A nanobody on the ferredoxin subunit of a non-heme iron oxygenase, step by step

Target, the ferredoxin subunit of a non-heme iron oxygenase (possibly one domain of it): MEGVMEYKRVARVTDLPPGQRLAVWISGVKVMLVNVDGNIFAVDEQCTHMRCSLLTGALRGTIISCPCHLAEFDLRDGKVLKGPATVALPTYKVKIEGDEILVEEKPPEIV
Starting binder, a nanobody: QVQLVESGGGSVQAGGSLRLSCAASGSVSRIEEFGWYRQAPGKQRELVAAIDYFGGTYYADFVKGRFTISRDNAKNTVYLQMNSLKPEDTAVYYCKAEDYTLGYGPIYYDYWGQGTQVTVSS

Predicted complex (target, then binder):
């Protein structure tokens, strides 16, 4: 049974107001949570170009800019909108249960 | 400004245990992440373990299973329980804290402790 998807409680909705973001550790991966107008997205915290943190990058709607070389990603699906990055930003499914933010726990096996 | 005060370092025989502590003081808001780093002579500083505000953890491959990171949010204190110590664990251990204010665009501050020596003899 490969890739069993489990959700992990990682943060509270009250800690992530609209317009805000924060990072959490999920199974050894640093994941950035972003609240865009009440919609919570979860993506890898590191840009796929040079692994710079996205936490201080500019956010416009659902588009996050890497602060180091200005690659841009769509938070909804991780697609690269502007280089130099060429690899999509990994995204994670999110569930909300009351005040709890739950994020899918991908397997820790690394290729 | 935030100051980090480390304690619990020292000398121990191989197979022994030590517990490191690091307390944040000063103008502390909410520490989002604590980390423990180490640096042996002639080597680069490396991440050992990290813990976020909600208890999510990371361990480097070389220490997983022997060390446990934990934190007390009320005391702004992070701990590293180090078991089954090996001579290769000999290093200066540094506490790091990431402090930021939630609001209109986050502002991040990294704070570092002075380091505490851990020496493991065979």
């Amino acid at each position: 049974m490969e890739g069993v998807m489990e959700y992990k409680r990682v943060a509270r909705v009250t800690d992530l107001p609209p317009g805000q973001r924060l990072a959490v550790w999920i199974s050894g991966v640093k994941v950035m949570l972003v609240n865009v107008d009440g919609n919570i997205f979860a993506v890898d915290e590191q840009c796929t170009h040079m692994r710079c943190s996205l936490l201080t990058g500019a956010l416009r709607g659902t588009i996050i800019s890497c602060p180091c070389h200005l690659a841009e990603f769509d938070l909804r699906d991780g697609k690269v909108l502007k280089g130099p990055a060429t690899v999509a930003l990994p995204t994670y499914k999110v569930k909300i249960e009351g005040d709890e933010i739950l994020v899918e726990e991908k397997p820790p096996e690394i290729v | 400004q935030v100051q980090l005060v480390e304690s619990g370092g020292g000398s121990v025989q191989a197979g022994g245990s030590l517990r490191l502590s690091c307390a944040a003081s000063g103008s502390v808001s909410r520490i989002e992440e604590f980390g423990w780093y180490r640096q042996a002579p002639g080597k680069q500083r490396e991440l050992v373990a990290a813990i976020d505000y909600f208890g999510g953890t990371y361990y480097a491959d070389f220490v997983k299973g022997r060390f446990t990171i934990s934190r007390d949010n009320a005391k702004n204190t992070v701990y590293l329980q180090m078991n089954s110590l090996k001579p290769e664990d000999t290093a200066v251990y540094y506490c790091k804290a990431e402090d930021y204010t939630l609001g209109y665009g986050p502002i991040y501050y990294d704070y570092w402790g002075q380091g505490t020596q851990v020496t493991v003899s065979s």

Both chains are numbered sequentially from their first residue, so the nanobody numbers follow no antibody scheme. All the structures and outcomes here come from computation, and no experiment has tested them.

The site on the target is mostly strand: V10, A11 and R12 on one side, V24, W25 and K30 on the other, with D15 in a helix and G28 and T56 in loops. In the starting binder, CDR1 places R30 by D15, though also near the like-charged R12, while E33 H-bonds to W25 and forms a salt bridge with K30. In CDR2, F54 packs against V10, A11, D15 and V24; A50, D52 and Y58 gather around W25. In CDR3, E98 pairs with K30 and Y108 rests on T56. Each step below applies its mutations together to the template, meaning the best design so far.

Step 1 makes R30->K, D52->T and G103->F. R30 has its salt bridge with D15; D52 packs on V24 and W25 and H-bonds to the backbone of W25; G103 only grazes Q20. The calculation strongly disfavors the trio, and the template stays. The model no longer finds a docking it trusts, so there are no new contacts to read. Lysine keeps the positive charge at 30, whereas threonine drops the negative charge at 52, which may be part of the problem.

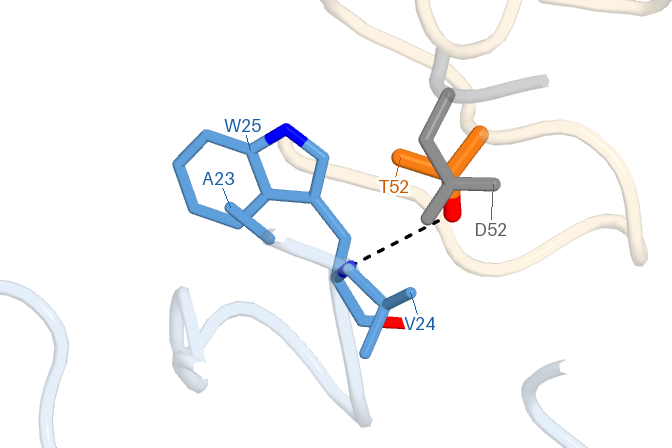
D52->T near A23, V24 and W25 of the target, with the old side chain in gray, the new one in orange and target residues in blue. The close-ups each come from a single predicted structure, whose polar contacts are dashed; the text counts only contacts that most of the models share.

Step 2 makes D52->Q, Y58->R and G103->N. D52 and G103 have the contacts just described, and Y58 packs on W25 and G28. The result is a large predicted loss, so the template is unchanged. Again the docking is too uncertain to interpret. Glutamine lacks aspartate's charge and arginine lacks tyrosine's ring, so either swap could plausibly weaken the hold on W25.

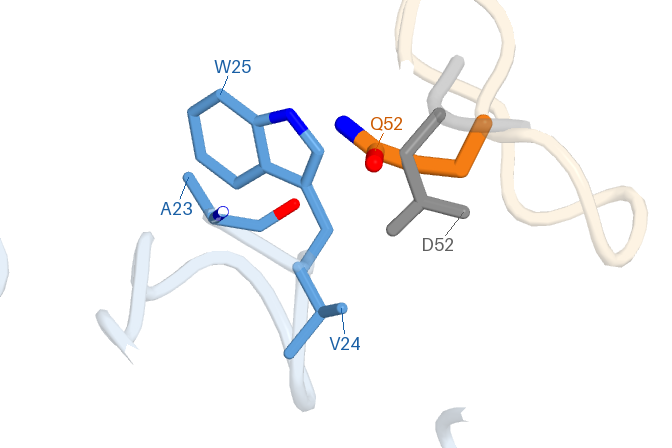
D52->Q beside the target's A23, V24 and W25.

Step 3 makes D52->E, F54->R and T57->D. F54 is the ring lying on V10, A11, D15 and V24, and T57 lightly touches W25 and G28. By the score this variant is far inferior, and it is set aside. No reliable placement emerges. Arginine puts a charge where an oily ring met V10, A11 and V24, a likely cost; glutamate keeps the charge of D52 but is longer.

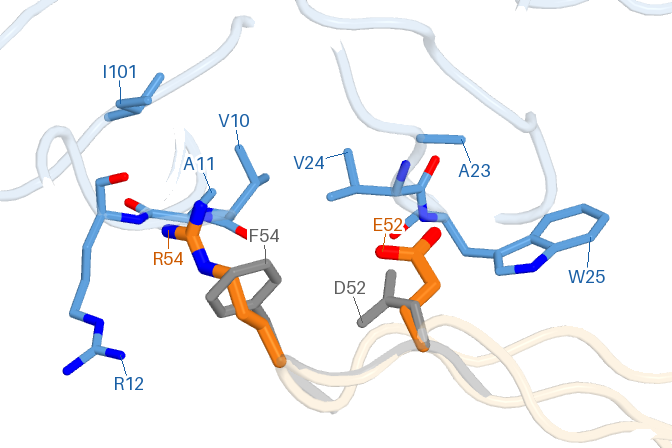
F54->R and D52->E, the variant laid onto the earlier design's pose, near V10, A11, V24 and W25 of the target.

Step 4 makes Y58->E, Y104->K and Y108->E. Y58 packs on W25 and G28, Y108 packs on T56, and Y104 has no steady contact with the target. The set is computed to be highly unfavorable, and the template carries on as before. The model cannot say with confidence where the binder sits. Two packing rings become charged chains, which probably suits these surfaces less well.

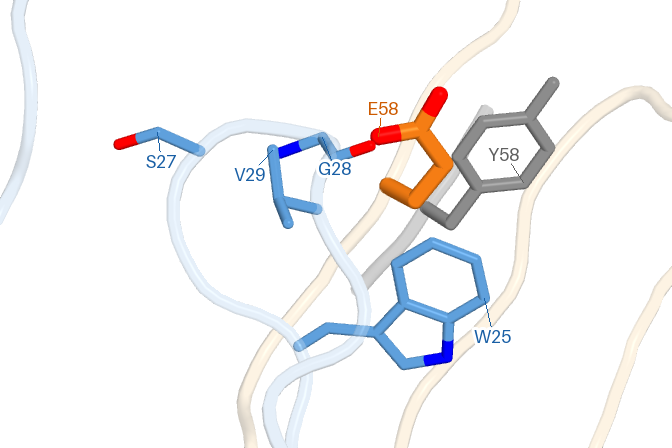
Y58->E near the target's W25, S27, G28 and V29.

Step 5 makes E33->D, F54->Y and D110->E. E33 H-bonds to W25 and pairs with K30, F54 covers V10, A11, D15 and V24, and D110 touches nothing steadily. This time there is a clear predicted gain, and the variant becomes the template. D33 keeps the H-bond to W25 but not the salt bridge with K30. Y54 still packs on V10, A11 and D15, loses V24, and adds an H-bond to D15. That added bond is a reasonable candidate for the gain, though the three mutations arrive together. E110 remains without contacts.

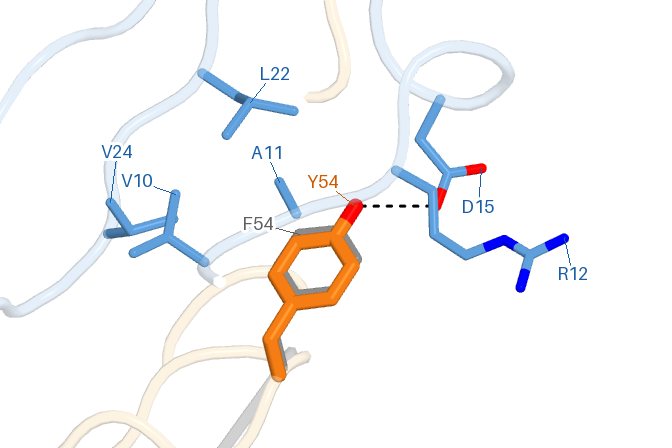
F54->Y near V10, A11, R12 and D15 of the target.

Step 6 makes D33->K, Y58->H and I107->F. D33 H-bonds to W25, Y58 packs on W25 and G28, and I107 has no steady partner. The combination is expected to hurt binding badly, so the step 5 design remains the template. The predicted docking is lost. Lysine at 33 would bring a positive charge toward the target's K30, and repulsion there is a likely contributor.

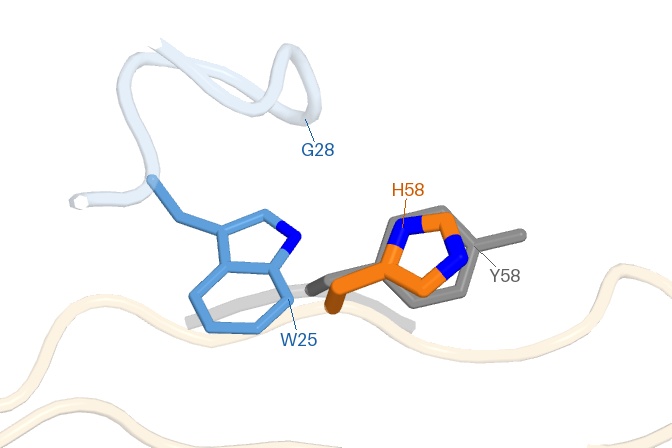
Y58->H by W25 and G28 of the target.

Step 7 makes D33->E, G56->P and Y58->F. D33 and Y58 have the contacts given in step 6, while G56 skims K8 and W25. The calculation disfavors the set by a wide margin; the template does not change. No dependable pose comes back. Glutamate at 33 was tolerated in the starting binder and phenylalanine keeps the ring at 58, so stiff proline in place of flexible glycine is one suspect, but the contacts cannot settle it.

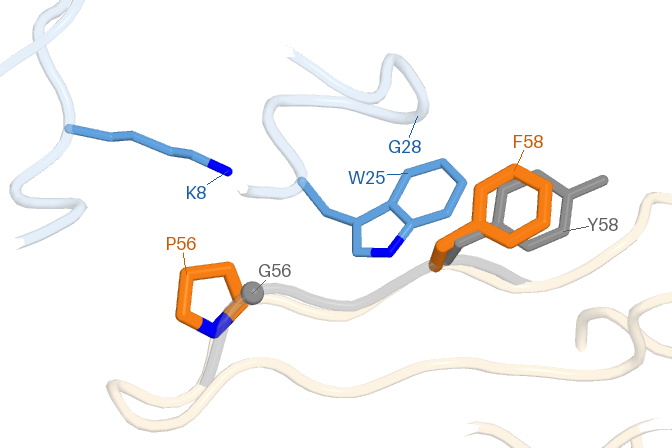
Y58->F and G56->P near the target's K8, W25 and G28.

Step 8 makes V28->I, Y54->P and Y58->N. V28 has no steady contact; Y54 packs on V10, A11 and D15 and H-bonds to D15; Y58 sits on W25 and G28. A large loss is predicted, and the template survives. The interface can no longer be placed with confidence. Two aromatic rings disappear at once, which probably strips away much of the packing by CDR2.

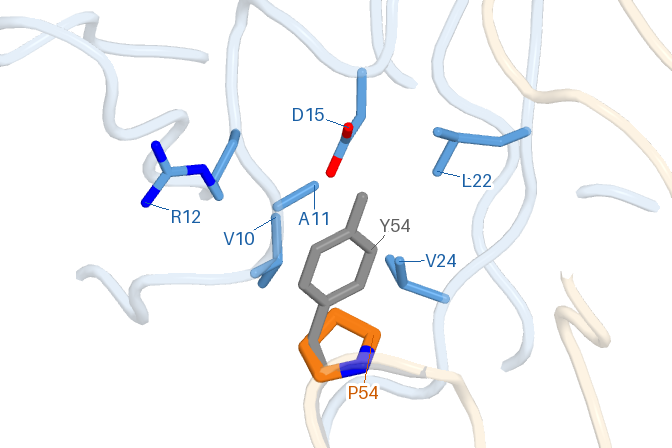
Y54->P, the variant laid onto the earlier design's pose, near V10, A11, R12 and D15 of the target.

Step 9 makes D33->E, D52->R and E98->Q. D33 H-bonds to W25, D52 packs on V24 and W25 and H-bonds to the backbone of W25, and E98 forms a salt bridge with K30. By the score the variant is much inferior, and the template is kept. Its docking is unresolved. Arginine reverses the charge at 52 and glutamine removes the one facing K30, so lost charge pairing is a fair guess.

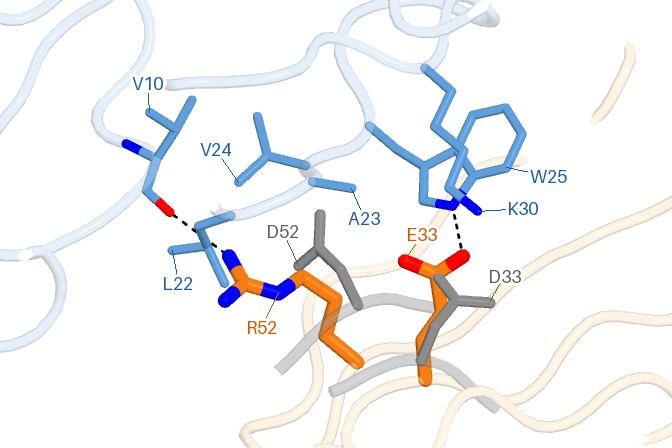
D52->R and D33->E near V24, W25 and K30 of the target.

Step 10 makes I51->P, D52->Q and E98->F. I51 brushes W25, and D52 and E98 have the roles described in step 9. This is computed to be very unfavorable, leaving the template in place. The model offers no trustworthy arrangement. Both acids give way to uncharged residues, and at 98 that should forfeit the salt bridge with K30.

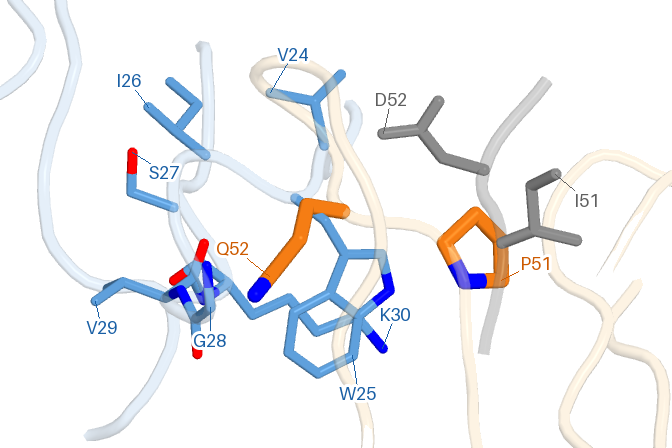
D52->Q and I51->P, the variant laid onto the earlier design's pose, near the target's V24, W25 and K30.

Step 11 makes V28->I, E32->D and Y109->S. None of the three old residues has a steady contact with the target. The variant is favored by the calculation, a plain gain, and it becomes the template. The new residues make no steady contacts either. Elsewhere, Y100 trades an H-bond to the backbone of A23 for one to K30, Y108 gains packing on L55, and L102 loses its packing on R21. These mixed changes do not clearly explain the improvement.

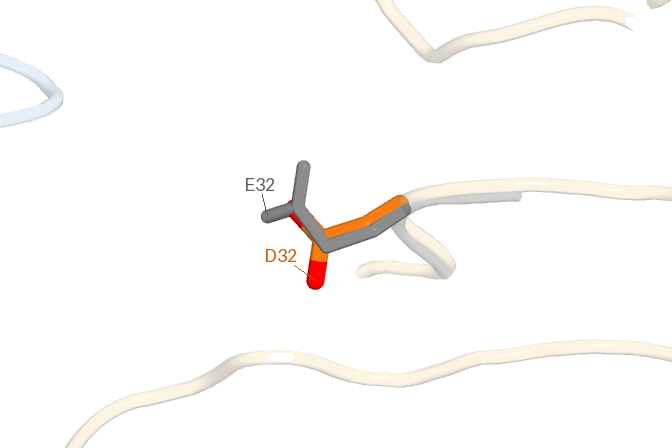
E32->D, with no target residue close enough to be drawn.

Step 12 makes Y54->I, Y58->H and E98->Q. Y54 now packs on V10, A11 and V24 and H-bonds to D15; Y58 lies on W25 and G28; E98 pairs with K30. The change is expected to hurt greatly, so the step 11 design stays as the template. No confident interface is left to inspect. Isoleucine is oily enough to pack but cannot H-bond to D15 through its side chain, a possible part of the loss.

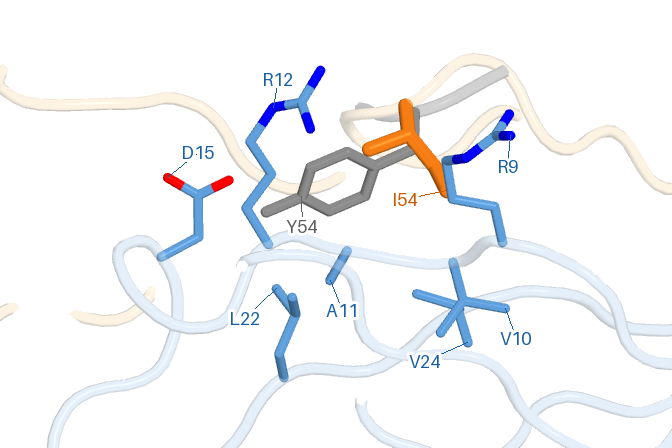
Y54->I near V10, A11, D15 and V24 of the target.

Step 13 makes R30->G, Y100->R and I107->T. R30 pairs with D15, Y100 packs on L22, A23 and L55 and H-bonds to K30, and I107 packs on R21. A large predicted loss follows, and the template holds. Here the docking can still be read. G30 and T107 make no steady contact; R100 keeps packing on L22 and H-bonds to the backbone of A23. D33 gains a salt bridge with K30, but Y108 loses L55. The losses at 30 and 107 probably outweigh that one new salt bridge.

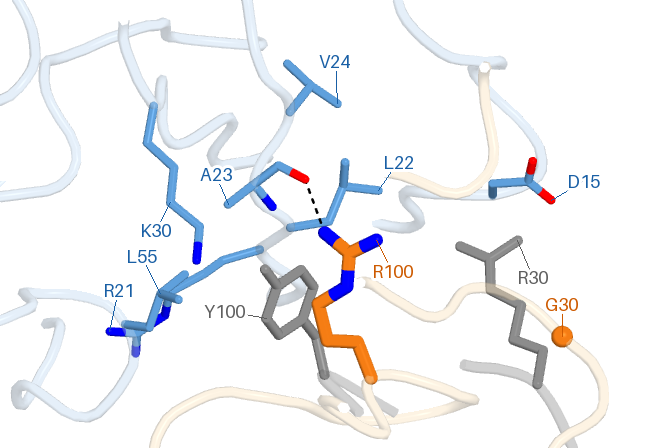
Y100->R and R30->G near the target's D15, L22, A23 and K30.

Step 14 makes D52->Y, G56->K and Y100->I. D52 holds V24 and W25, G56 skims K8 and W25, and Y100 packs on L22, A23 and L55 while H-bonding to K30. The trio is strongly disfavored by the calculation, and the template is retained. The model gives no firm pose. Tyrosine at 52 is bulkier than aspartate and uncharged, so it may not fit the same space.

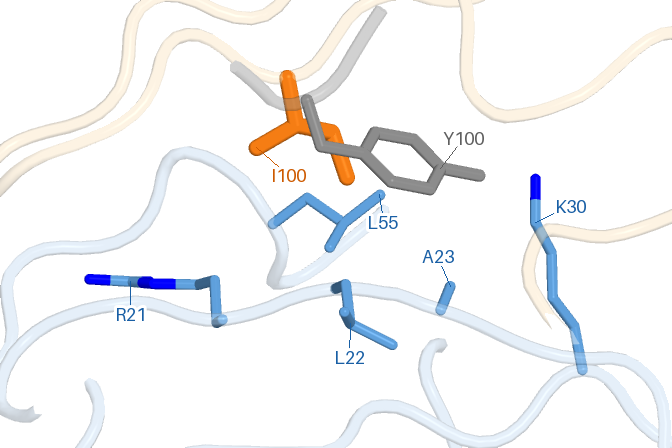
Y100->I, the variant laid onto the earlier design's pose, near L22, A23, K30 and L55 of the target.

Step 15 makes R30->Q, D33->Y and Y54->V. R30 pairs with D15, D33 H-bonds to W25, and Y54 packs on V10, A11 and V24 and H-bonds to D15. The variant scores as far inferior, so nothing is carried forward. Its binding mode is undetermined. Valine is much smaller than tyrosine and has no hydroxyl, so it likely gives up both contact area and the H-bond to D15.

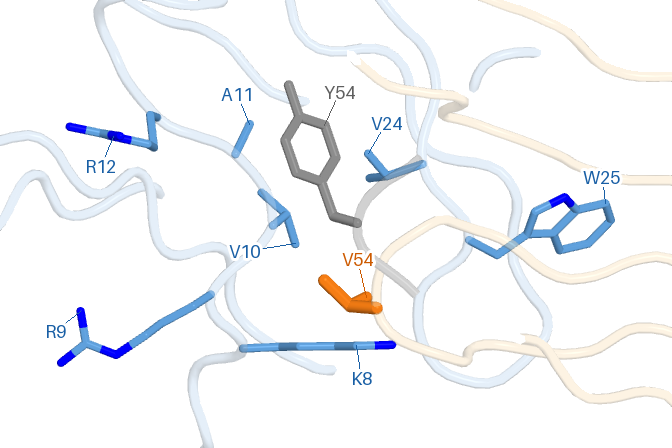
Y54->V near the target's V10, A11, R12 and V24.

Step 16 makes D52->S, G56->S and Y58->N. D52 and Y58 both pack on W25, with D52 also H-bonding to its backbone, and G56 skims K8 and W25. The prediction is a heavy loss, and the template stands. Once more the docking cannot be trusted. Serine and asparagine are smaller than the residues they replace, which probably leaves W25 less well covered.

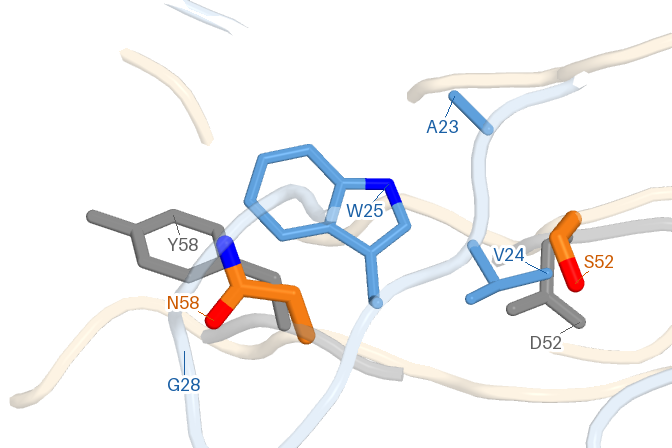
D52->S and Y58->N near A23, V24, W25 and G28 of the target.

Step 17 makes R30->F, D99->G and G105->P. R30 has its salt bridge with D15, while D99 and G105 have no steady contacts. This is a clear predicted gain, and the variant becomes the template. The binder shifts on the target. F30 packs on L22, and D32 now packs on L22 and A23 and H-bonds to the backbone of A23. In exchange, Y54 loses V24 and Y100 loses L22 and A23. An oily ring meeting an oily leucine may help to offset the lost salt bridge, but G99 and P105, still without contacts, could matter too.

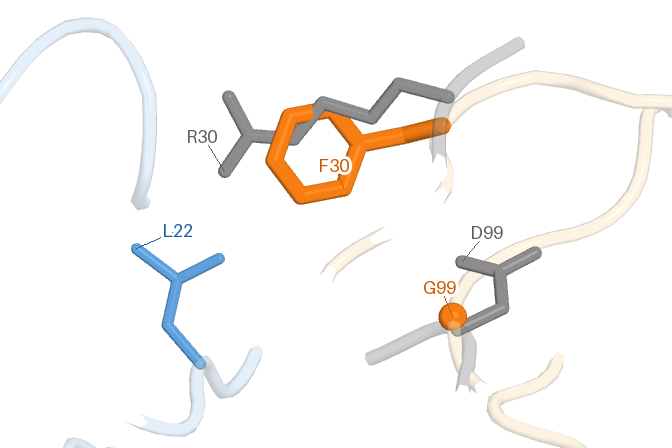
R30->F and D99->G near the target's L22, the old binder laid onto the new pose.

The step 17 design is the overall best, and it is predicted to be far better than the starting binder.

Final binder: QVQLVESGGGSVQAGGSLRLSCAASGSISFIDDFGWYRQAPGKQRELVAAIDYYGGTYYADFVKGRFTISRDNAKNTVYLQMNSLKPEDTAVYYCKAEGYTLGYPPIYSEYWGQGTQVTVSS

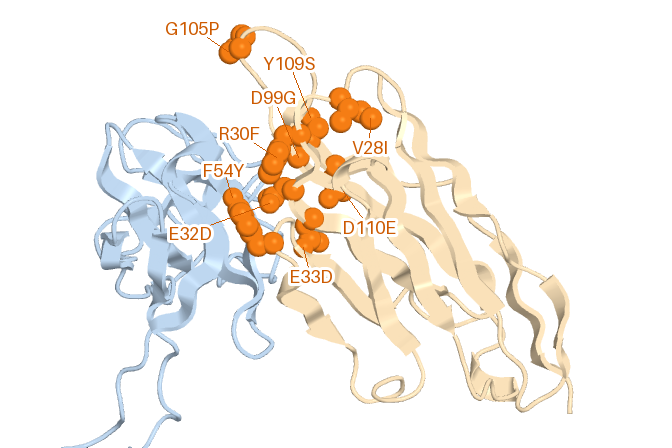
The whole final complex, with the target in pale blue, the binder in pale orange and the side chains that differ from the start as orange spheres.

What does this target want from a binder? The mutations always come in threes, so these lessons are what the predictions favor, not proven effects of single residues. W25 is the center of the site. The final design surrounds it with L47, A50, D52 and Y58, and D33 H-bonds to it. Position 52 favors aspartate: every set that replaces it, even with glutamate, scores far worse. Position 58 favors tyrosine, and the sets carrying charged, smaller or other aromatic residues there all lose.

K30 wants negative charge nearby. E98 supplies it throughout the improved designs, and D33 joins in the final one; lysine at 33 is best avoided. The patch of V10, A11 and D15 suits an aromatic residue at 54, preferably tyrosine, which can both pack and H-bond; arginine, proline, isoleucine and valine appear only in losing sets. Around L22 and A23, the final design uses F30 and D32, while Y100 and Y108 reach R21, and Y108 also L55. Position 30 is less settled, since arginine serves well until phenylalanine arrives with a shifted pose. Finally, be wary of proline at 51, 54 or 56, and remember that residues without target contacts can accompany a gain that the contacts do not explain.